Scientist: The target is a bacterial type II toxin-antitoxin system VapC family toxin: MIGLDTNVLVRYLVQDDPKQSQLASQLMSGFTSADPGYLSLIVLVETIWVLRRSYKLDPRDISRAILKLSSAEEILVESPEMVRRAARESAGGADFADALIVLSGRDSGCEYTATFDQRAAELDGMELLR

The starting minibinder is: SREKRAEIKRALAELQRRHGANGESQASFKVYVVILPPDDFGDDLDGYIRYLDREIAEAKDPDVKQGVREAREIAERIA

Computed backbone of the complex, before any changes:
Amino acid sequence: MIGLDTNVLVRYLVQDDPKQSQLASQLMSGFTSADPGYLSLIVLVETIWVLRRSYKLDPRDISRAILKLSSAEEILVESPEMVRRAARESAGGADFADALIVLSGRDSGCEYTATFDQRAAELDGMELLR
Amino acid sequence: SREKRAEIKRALAELQRRHGANGESQASFKVYVVILPPDDFGDDLDGYIRYLDREIAEAKDPDVKQGVREAREIAERIA
């Protein structure tokens, strides 16, 4: 089983580097349900940030790509149900990393997640700290 | 069938590569996002084609519309 780093996933999704994107696509085509590629939470958070900030892509399209990747038989994502929930929240306007923080905290028994960020505090499960 | 679905996936991966080489990153990404089979289609290739027809009709960007149309034609030929 081979893990994907952020830059490999970005080249695959965006296809903006003729050599590296071809190599990324070749790697992806070799994955099967018996021997899948692996995507960690850290890679997913970083990838979404890069796609949003560096490529200015629409959050709804990004969320749709993450949902489809997380459901592919040839791809194994870390905490797949949590990833899918965070992606759906992000499609609705929430920050993907913030959604993961809340969901991960709830899974560990947190009452809520404290934050200084007023936008993040709008997410159910986060509370603004004074 | 699984075999036809796998054949379609391979053909669409090649189409994605050609679009990346010839188009803008944003249009290529949108085509890629659209042509990935939705989670629920499984072996329903006719449903997938109907889905692509809807996406073609709704697309506002001509490059996206054309890219999805190419994918739709590939899927129909293999199905």

Colleague: Every structure and effect on binding here comes from computation, not experiment.

Scientist: Are the binder substitutions A13R, D63N and A79R likely to hurt the interaction?

Colleague: No, it probably stays the same, so they are not kept. These positions, in helix 1, helix 4 and the tail, make no steady target contact before or after.

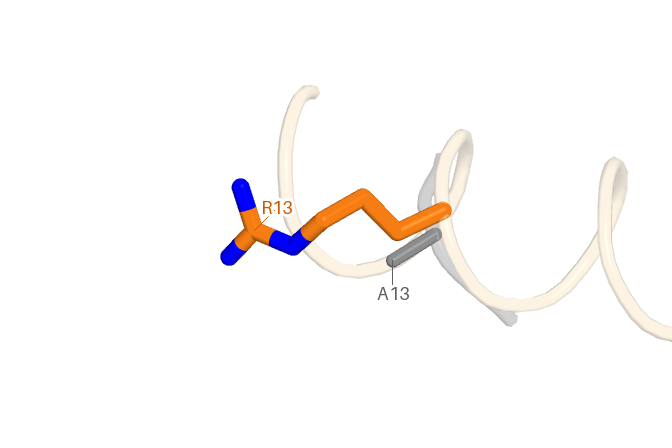
A13R, with the old side chain gray and the new one orange; target residues would be blue, but none is close enough to draw. These views use one predicted model apiece and draw its polar contacts as dashes; the text counts only contacts that most of the models share.

Scientist: Tell me whether Q16M, S28A and V33I leave binding better or worse than the running best.

Colleague: Worse, by prediction, with no reliable pose. Q16 in helix 1 hydrogen-bonds to the target's Y12 backbone, which methionine's side chain cannot do. In helix 2, V33 lies against the target's R64, while S28 has no steady partner. The blame can't be assigned to one substitution.

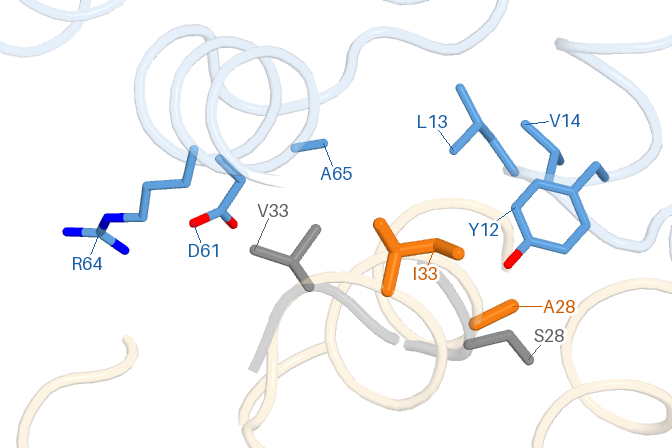
V33I and S28A near target Y12, L13, V14, D61, R64 and A65.

Scientist: Say whether Q26S, F29K and L36V hurt or help.

Colleague: They are predicted to hurt badly, leaving the pose uncertain. F29 in helix 2 rests on target L57, D61 and I62, a largely hydrophobic spot that plausibly disfavors lysine's charge. Q26 and the loop residue L36 also shrink, where they had touched target L57 and K68, respectively.

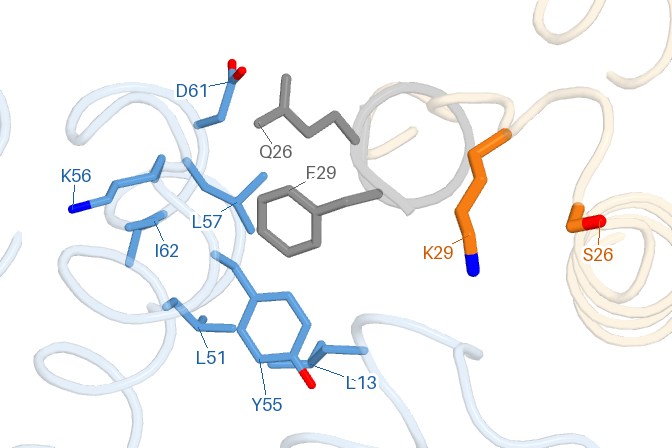
F29K and Q26S laid onto the earlier pose, near target L13, L51, Y55, L57 and I62.

Scientist: Are Q26R, F29I and D39E likely to hurt?

Colleague: Yes, probably a great deal, and no trustworthy pose emerges. Isoleucine keeps position 29 hydrophobic but may not fill the ring's space. The binder's contacts from Q26 to target L57 and from loop residue D39 to target S71 could also suffer.

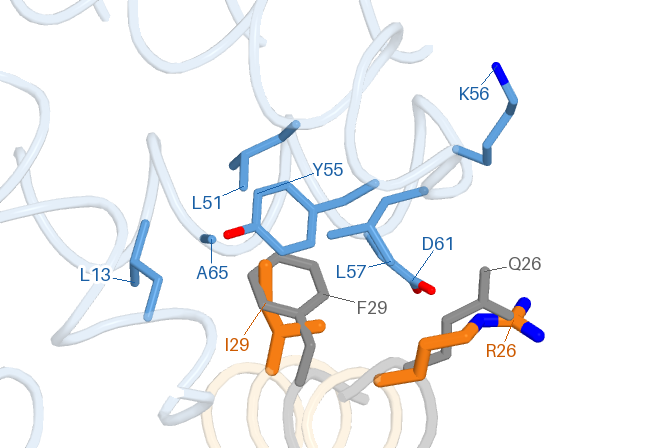
F29I and Q26R near target L13, L51, Y55, L57 and D61.

Scientist: Do G20N, S28Y and F29A leave binding better or worse?

Colleague: Far worse, in the prediction, and the binder can't be placed reliably. Bulk is added at G20, which grazes target Q15, and at S28, while F29 loses its ring. Every mutant replacing F29 fares badly, which suggests the ring matters, though none isolates it.

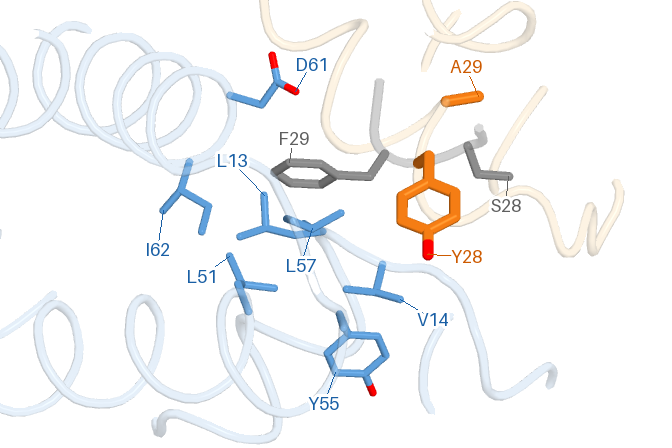
F29A and S28Y near target L13, V14, L51, L57 and I62.

Scientist: Do Q26K, S28A and V34S hurt or help?

Colleague: Neither, as modelled, so the starting design stays. The binder's K26 keeps the contact with target L57 and adds K56, presumably through its hydrocarbon stem. A28 has no steady partner, and S34, like the valine, only brushes target R64 and K68.

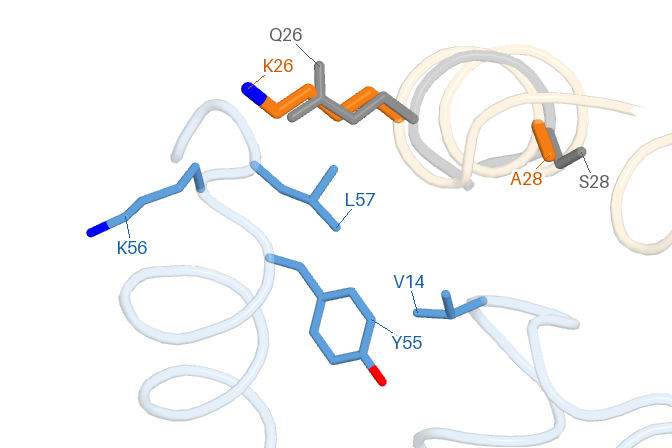
Q26K and S28A near target V14, Y55, K56 and L57.

Scientist: Would Q16R, Q26P and S28K hurt the interaction?

Colleague: No, it probably stays about the same, and they aren't carried forward. Arginine, a hydrogen-bond donor like glutamine, reaches the backbone of target Y12 and also L13. The binder's P26 still meets target L57, and K28 finds no steady contact.

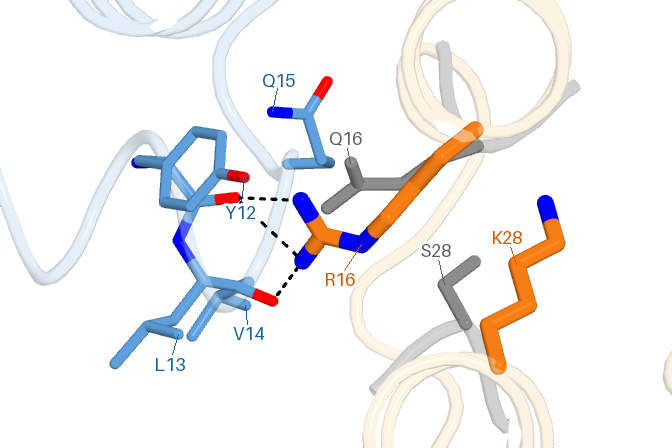
Q16R and S28K near target Y12, L13, V14 and Q15.

Scientist: Tell me whether R5E, D39A and E55D leave binding better or worse.

Colleague: Predicted binding is worse, with no dependable pose. R5E puts an acid near target E73, D39A trims the side chain touching target S71, and E55D shortens helix 3's salt-bridge partner for target R64. Any could contribute.

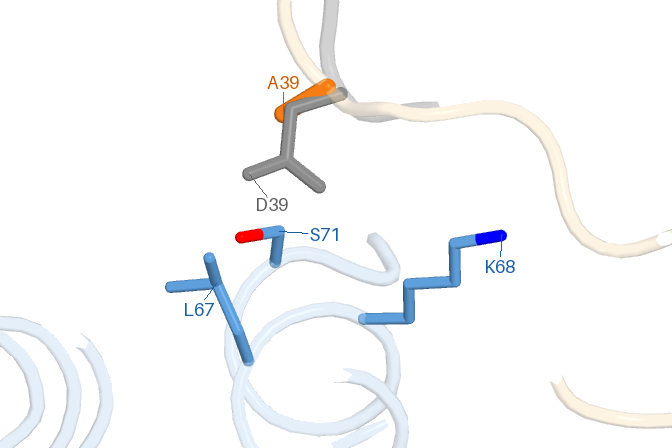
D39A near target L67, K68 and S71.

Scientist: Say whether R2Q, V33W and E55D hurt or help.

Colleague: They are predicted to help greatly, and this mutant becomes the running best. Where valine touched target R64, tryptophan spreads across Y12, L13, A65, K68 and L69 and hydrogen-bonds to the L13 backbone. That mostly hydrophobic surface seems to suit a broad ring. Position 2 has no steady contact, and D55 loses the R64 salt bridge. The pose also shifts: the binder's A21 gains a backbone hydrogen bond with target Q15, and its S25 meets target Y55. Tryptophan therefore can't take sole credit.

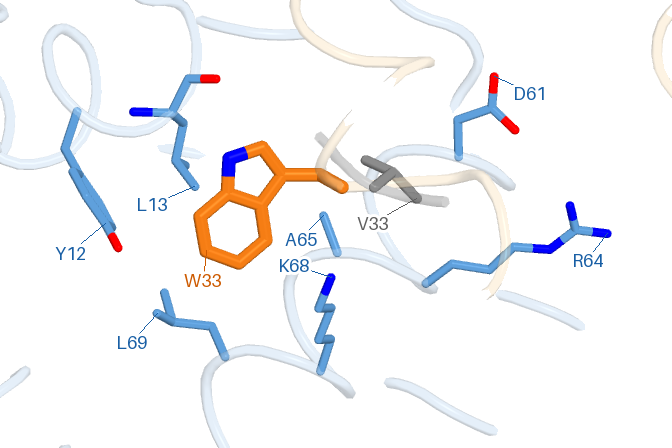
V33W near target Y12, L13, R64, A65, K68 and L69.

Scientist: Are A21F, K30S and V34N likely to hurt?

Colleague: Yes, severely by prediction, and the pose becomes doubtful. A ring at A21 may crowd its backbone bond to target Q15. The other substitutions remove a positive charge and a hydrophobic contact beside target D61.

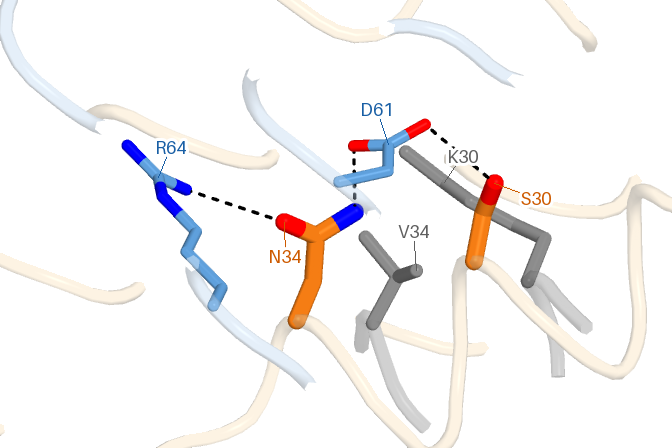
V34N and K30S near target D61 and R64.

Scientist: Do S25T, W33V and V34G leave binding better or worse than the running best?

Colleague: Worse, as computed. T25 still touches target Y55, but V33 trades tryptophan's broad coverage for target D61 and A65. G34 loses the D61 contact and may loosen helix 2.

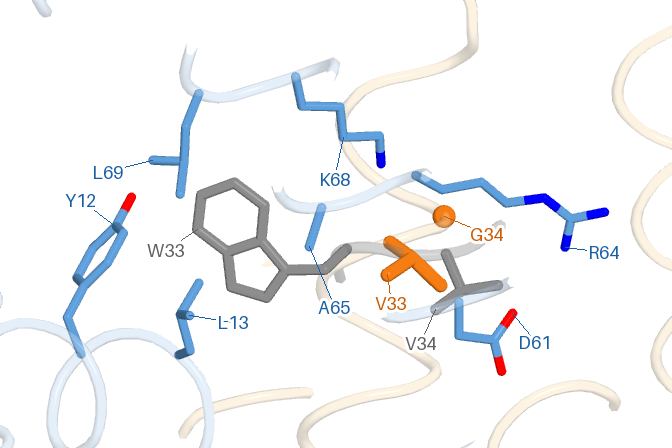
W33V and V34G near target Y12, L13, D61, A65 and K68.

Scientist: Do S28A, W33V and E58A hurt or help?

Colleague: They should help greatly, giving a new running best. V33 sits against target D61 and R64, so tryptophan appears dispensable. A28 gives up serine's hydrogen bond to the target's V14 backbone and just skims L13 and V14, while position 58 has no steady contact. The binder's Q16 and Q26 gain hydrogen bonds to the backbone of target Y12 and Y55, respectively. Helix-friendly alanines might improve the seating, but the contacts don't settle the cause.

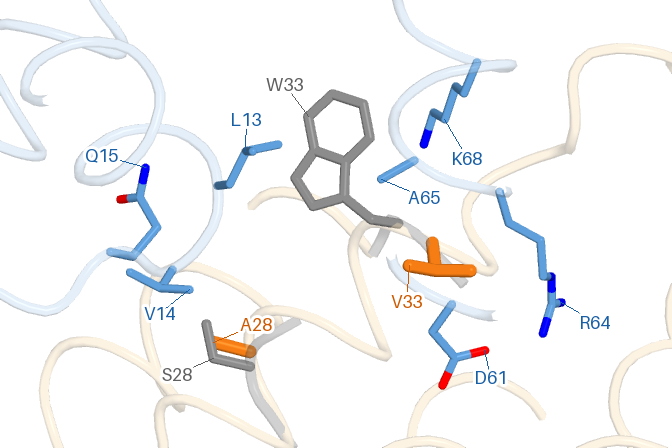
W33V and S28A near target L13, V14, D61, R64 and A65.

Scientist: Would G20E, Q26W and V34D hurt the interaction?

Colleague: Yes, they likely hurt it badly, with no credible pose. Tryptophan may disrupt Q26's hydrogen bond to the target's Y55 backbone. The new acids could be repelled, E20 by target D16 and D34 by target D61.

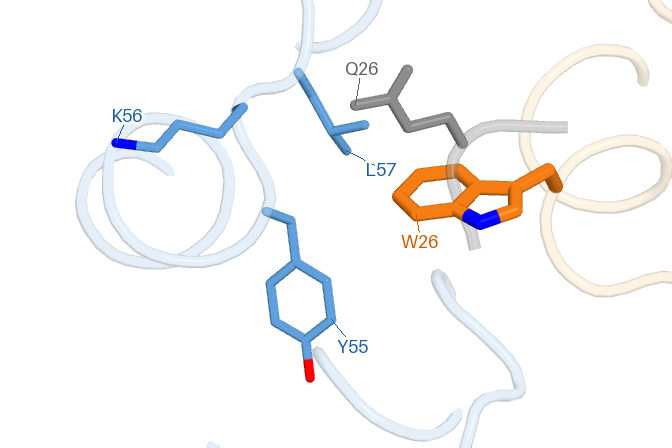
Q26W near target Y55, K56 and L57.

Scientist: Tell me whether G20A, S25T and D55E leave binding better or worse.

Colleague: Far worse, in the model. A20 presses against target Q15, and the binder's Q16 and A21 lose hydrogen bonds to the target's Y12 and Q15 backbone. T25 only grazes target V14 and Y55. The salt bridge that D55 had formed with target R64 in the running best also disappears.

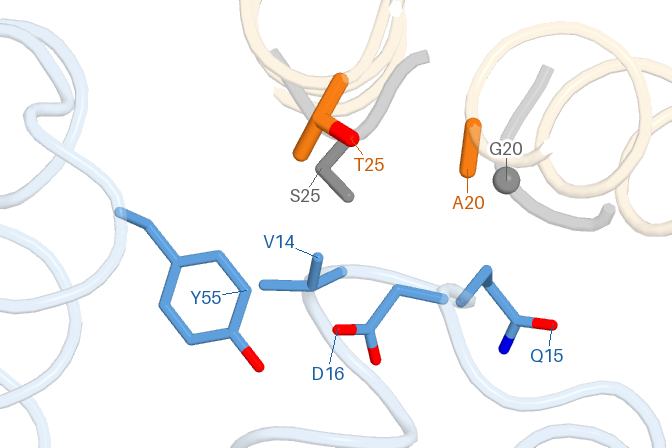
S25T and G20A near target V14, Q15, D16 and Y55.

Scientist: Say whether A28L, V33Y and Y51E hurt or help.

Colleague: They are expected to hurt greatly, leaving no convincing pose. Two small helix 2 residues grow, beside target V14 and D61, and may disturb the fit. Helix 3 also loses the tyrosine that hydrogen-bonds to target R64.

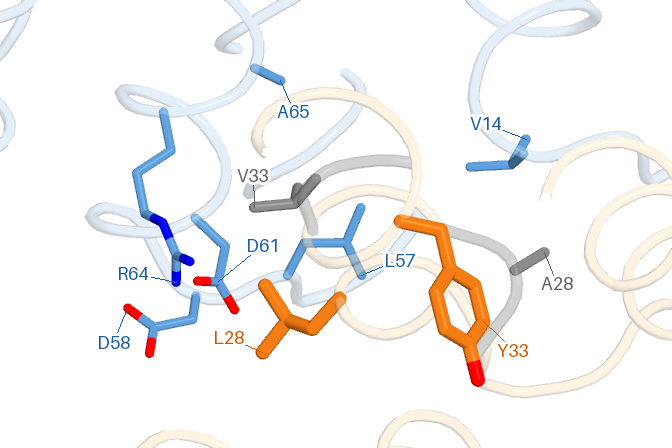
V33Y and A28L laid onto the earlier pose, near target V14, L57, D61, R64 and A65.

Scientist: Are G20A, P38I and L52F likely to hurt?

Colleague: Yes, they likely do. Positions 38 and 52 have no steady target contact either way. A20 again meets target Q15, and the same Q16 and A21 hydrogen bonds vanish, along with Q26's to target Y55. The repetition suggests that even a methyl group at position 20 unsettles the fit.

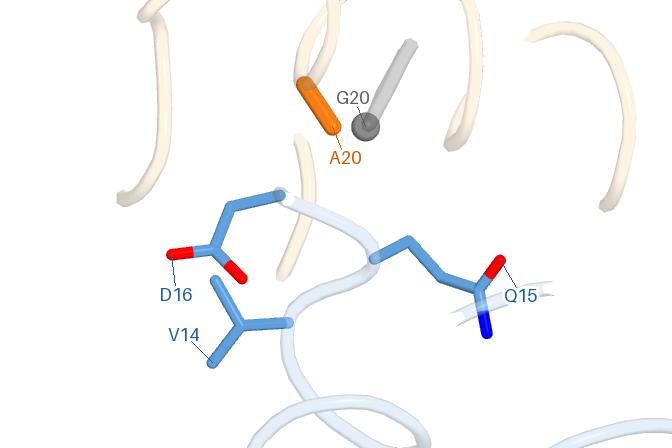
G20A near target V14, Q15 and D16.

Scientist: Do Q16S, R17H and V33Y leave binding better or worse than the running best?

Colleague: Far worse, by prediction. S16 seems too short for glutamine's hydrogen bonds to the target's Y12 and L13 backbone. H17 gains a hydrogen bond to target Q15, and Y33 covers the surface tryptophan once did, but the binder's A21 and Q26 lose their bonds to target Q15 and Y55. The new contacts apparently don't compensate.

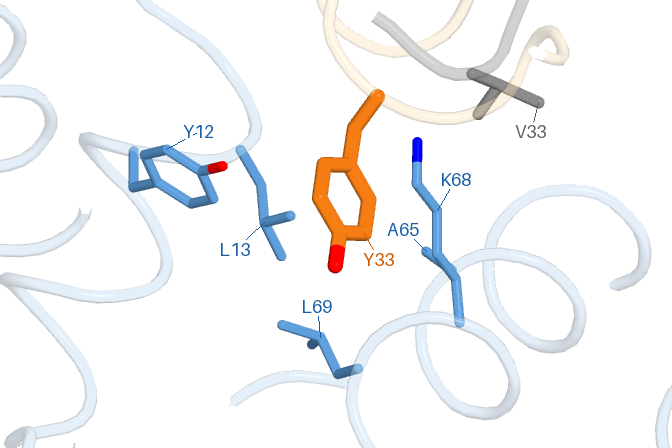
V33Y, with the old binder laid onto the new pose, near target Y12, L13, A65, K68 and L69.

Scientist: Which design is best overall?

Colleague: The one carrying R2Q, S28A, E55D and E58A, with valine restored at 33, is predicted to bind far better than the start: SQEKRAEIKRALAELQRRHGANGESQAAFKVYVVILPPDDFGDDLDGYIRYLDRDIAAAKDPDVKQGVREAREIAERIA

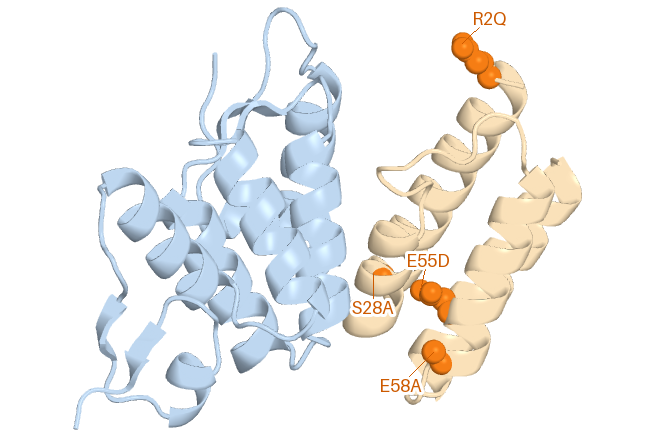
The final complex, with the target pale blue, the binder pale orange and side chains that differ from the start as orange spheres.

Scientist: What does this target want from a binder?

Colleague: The predictions favor aromatic rings on helix 2: F29 against target L13, L51, L57 and I62, and Y32 against target Y12, L13, A65 and K68. Around them, they favor hydrogen bonds to the target's backbone, from a long donor at 16, glutamine at 26 and the main chain of A21. The binder's K30 pairs with target D61, while its Y51 and D55 engage target R64. Small residues suit 28 and 33 in the final pose, although lysine and tryptophan, respectively, were accommodated earlier. With the caveat that substitutions always come in groups, the predictions argue against replacing F29, adding a side chain at G20, shortening Q16 or putting tyrosine at 33.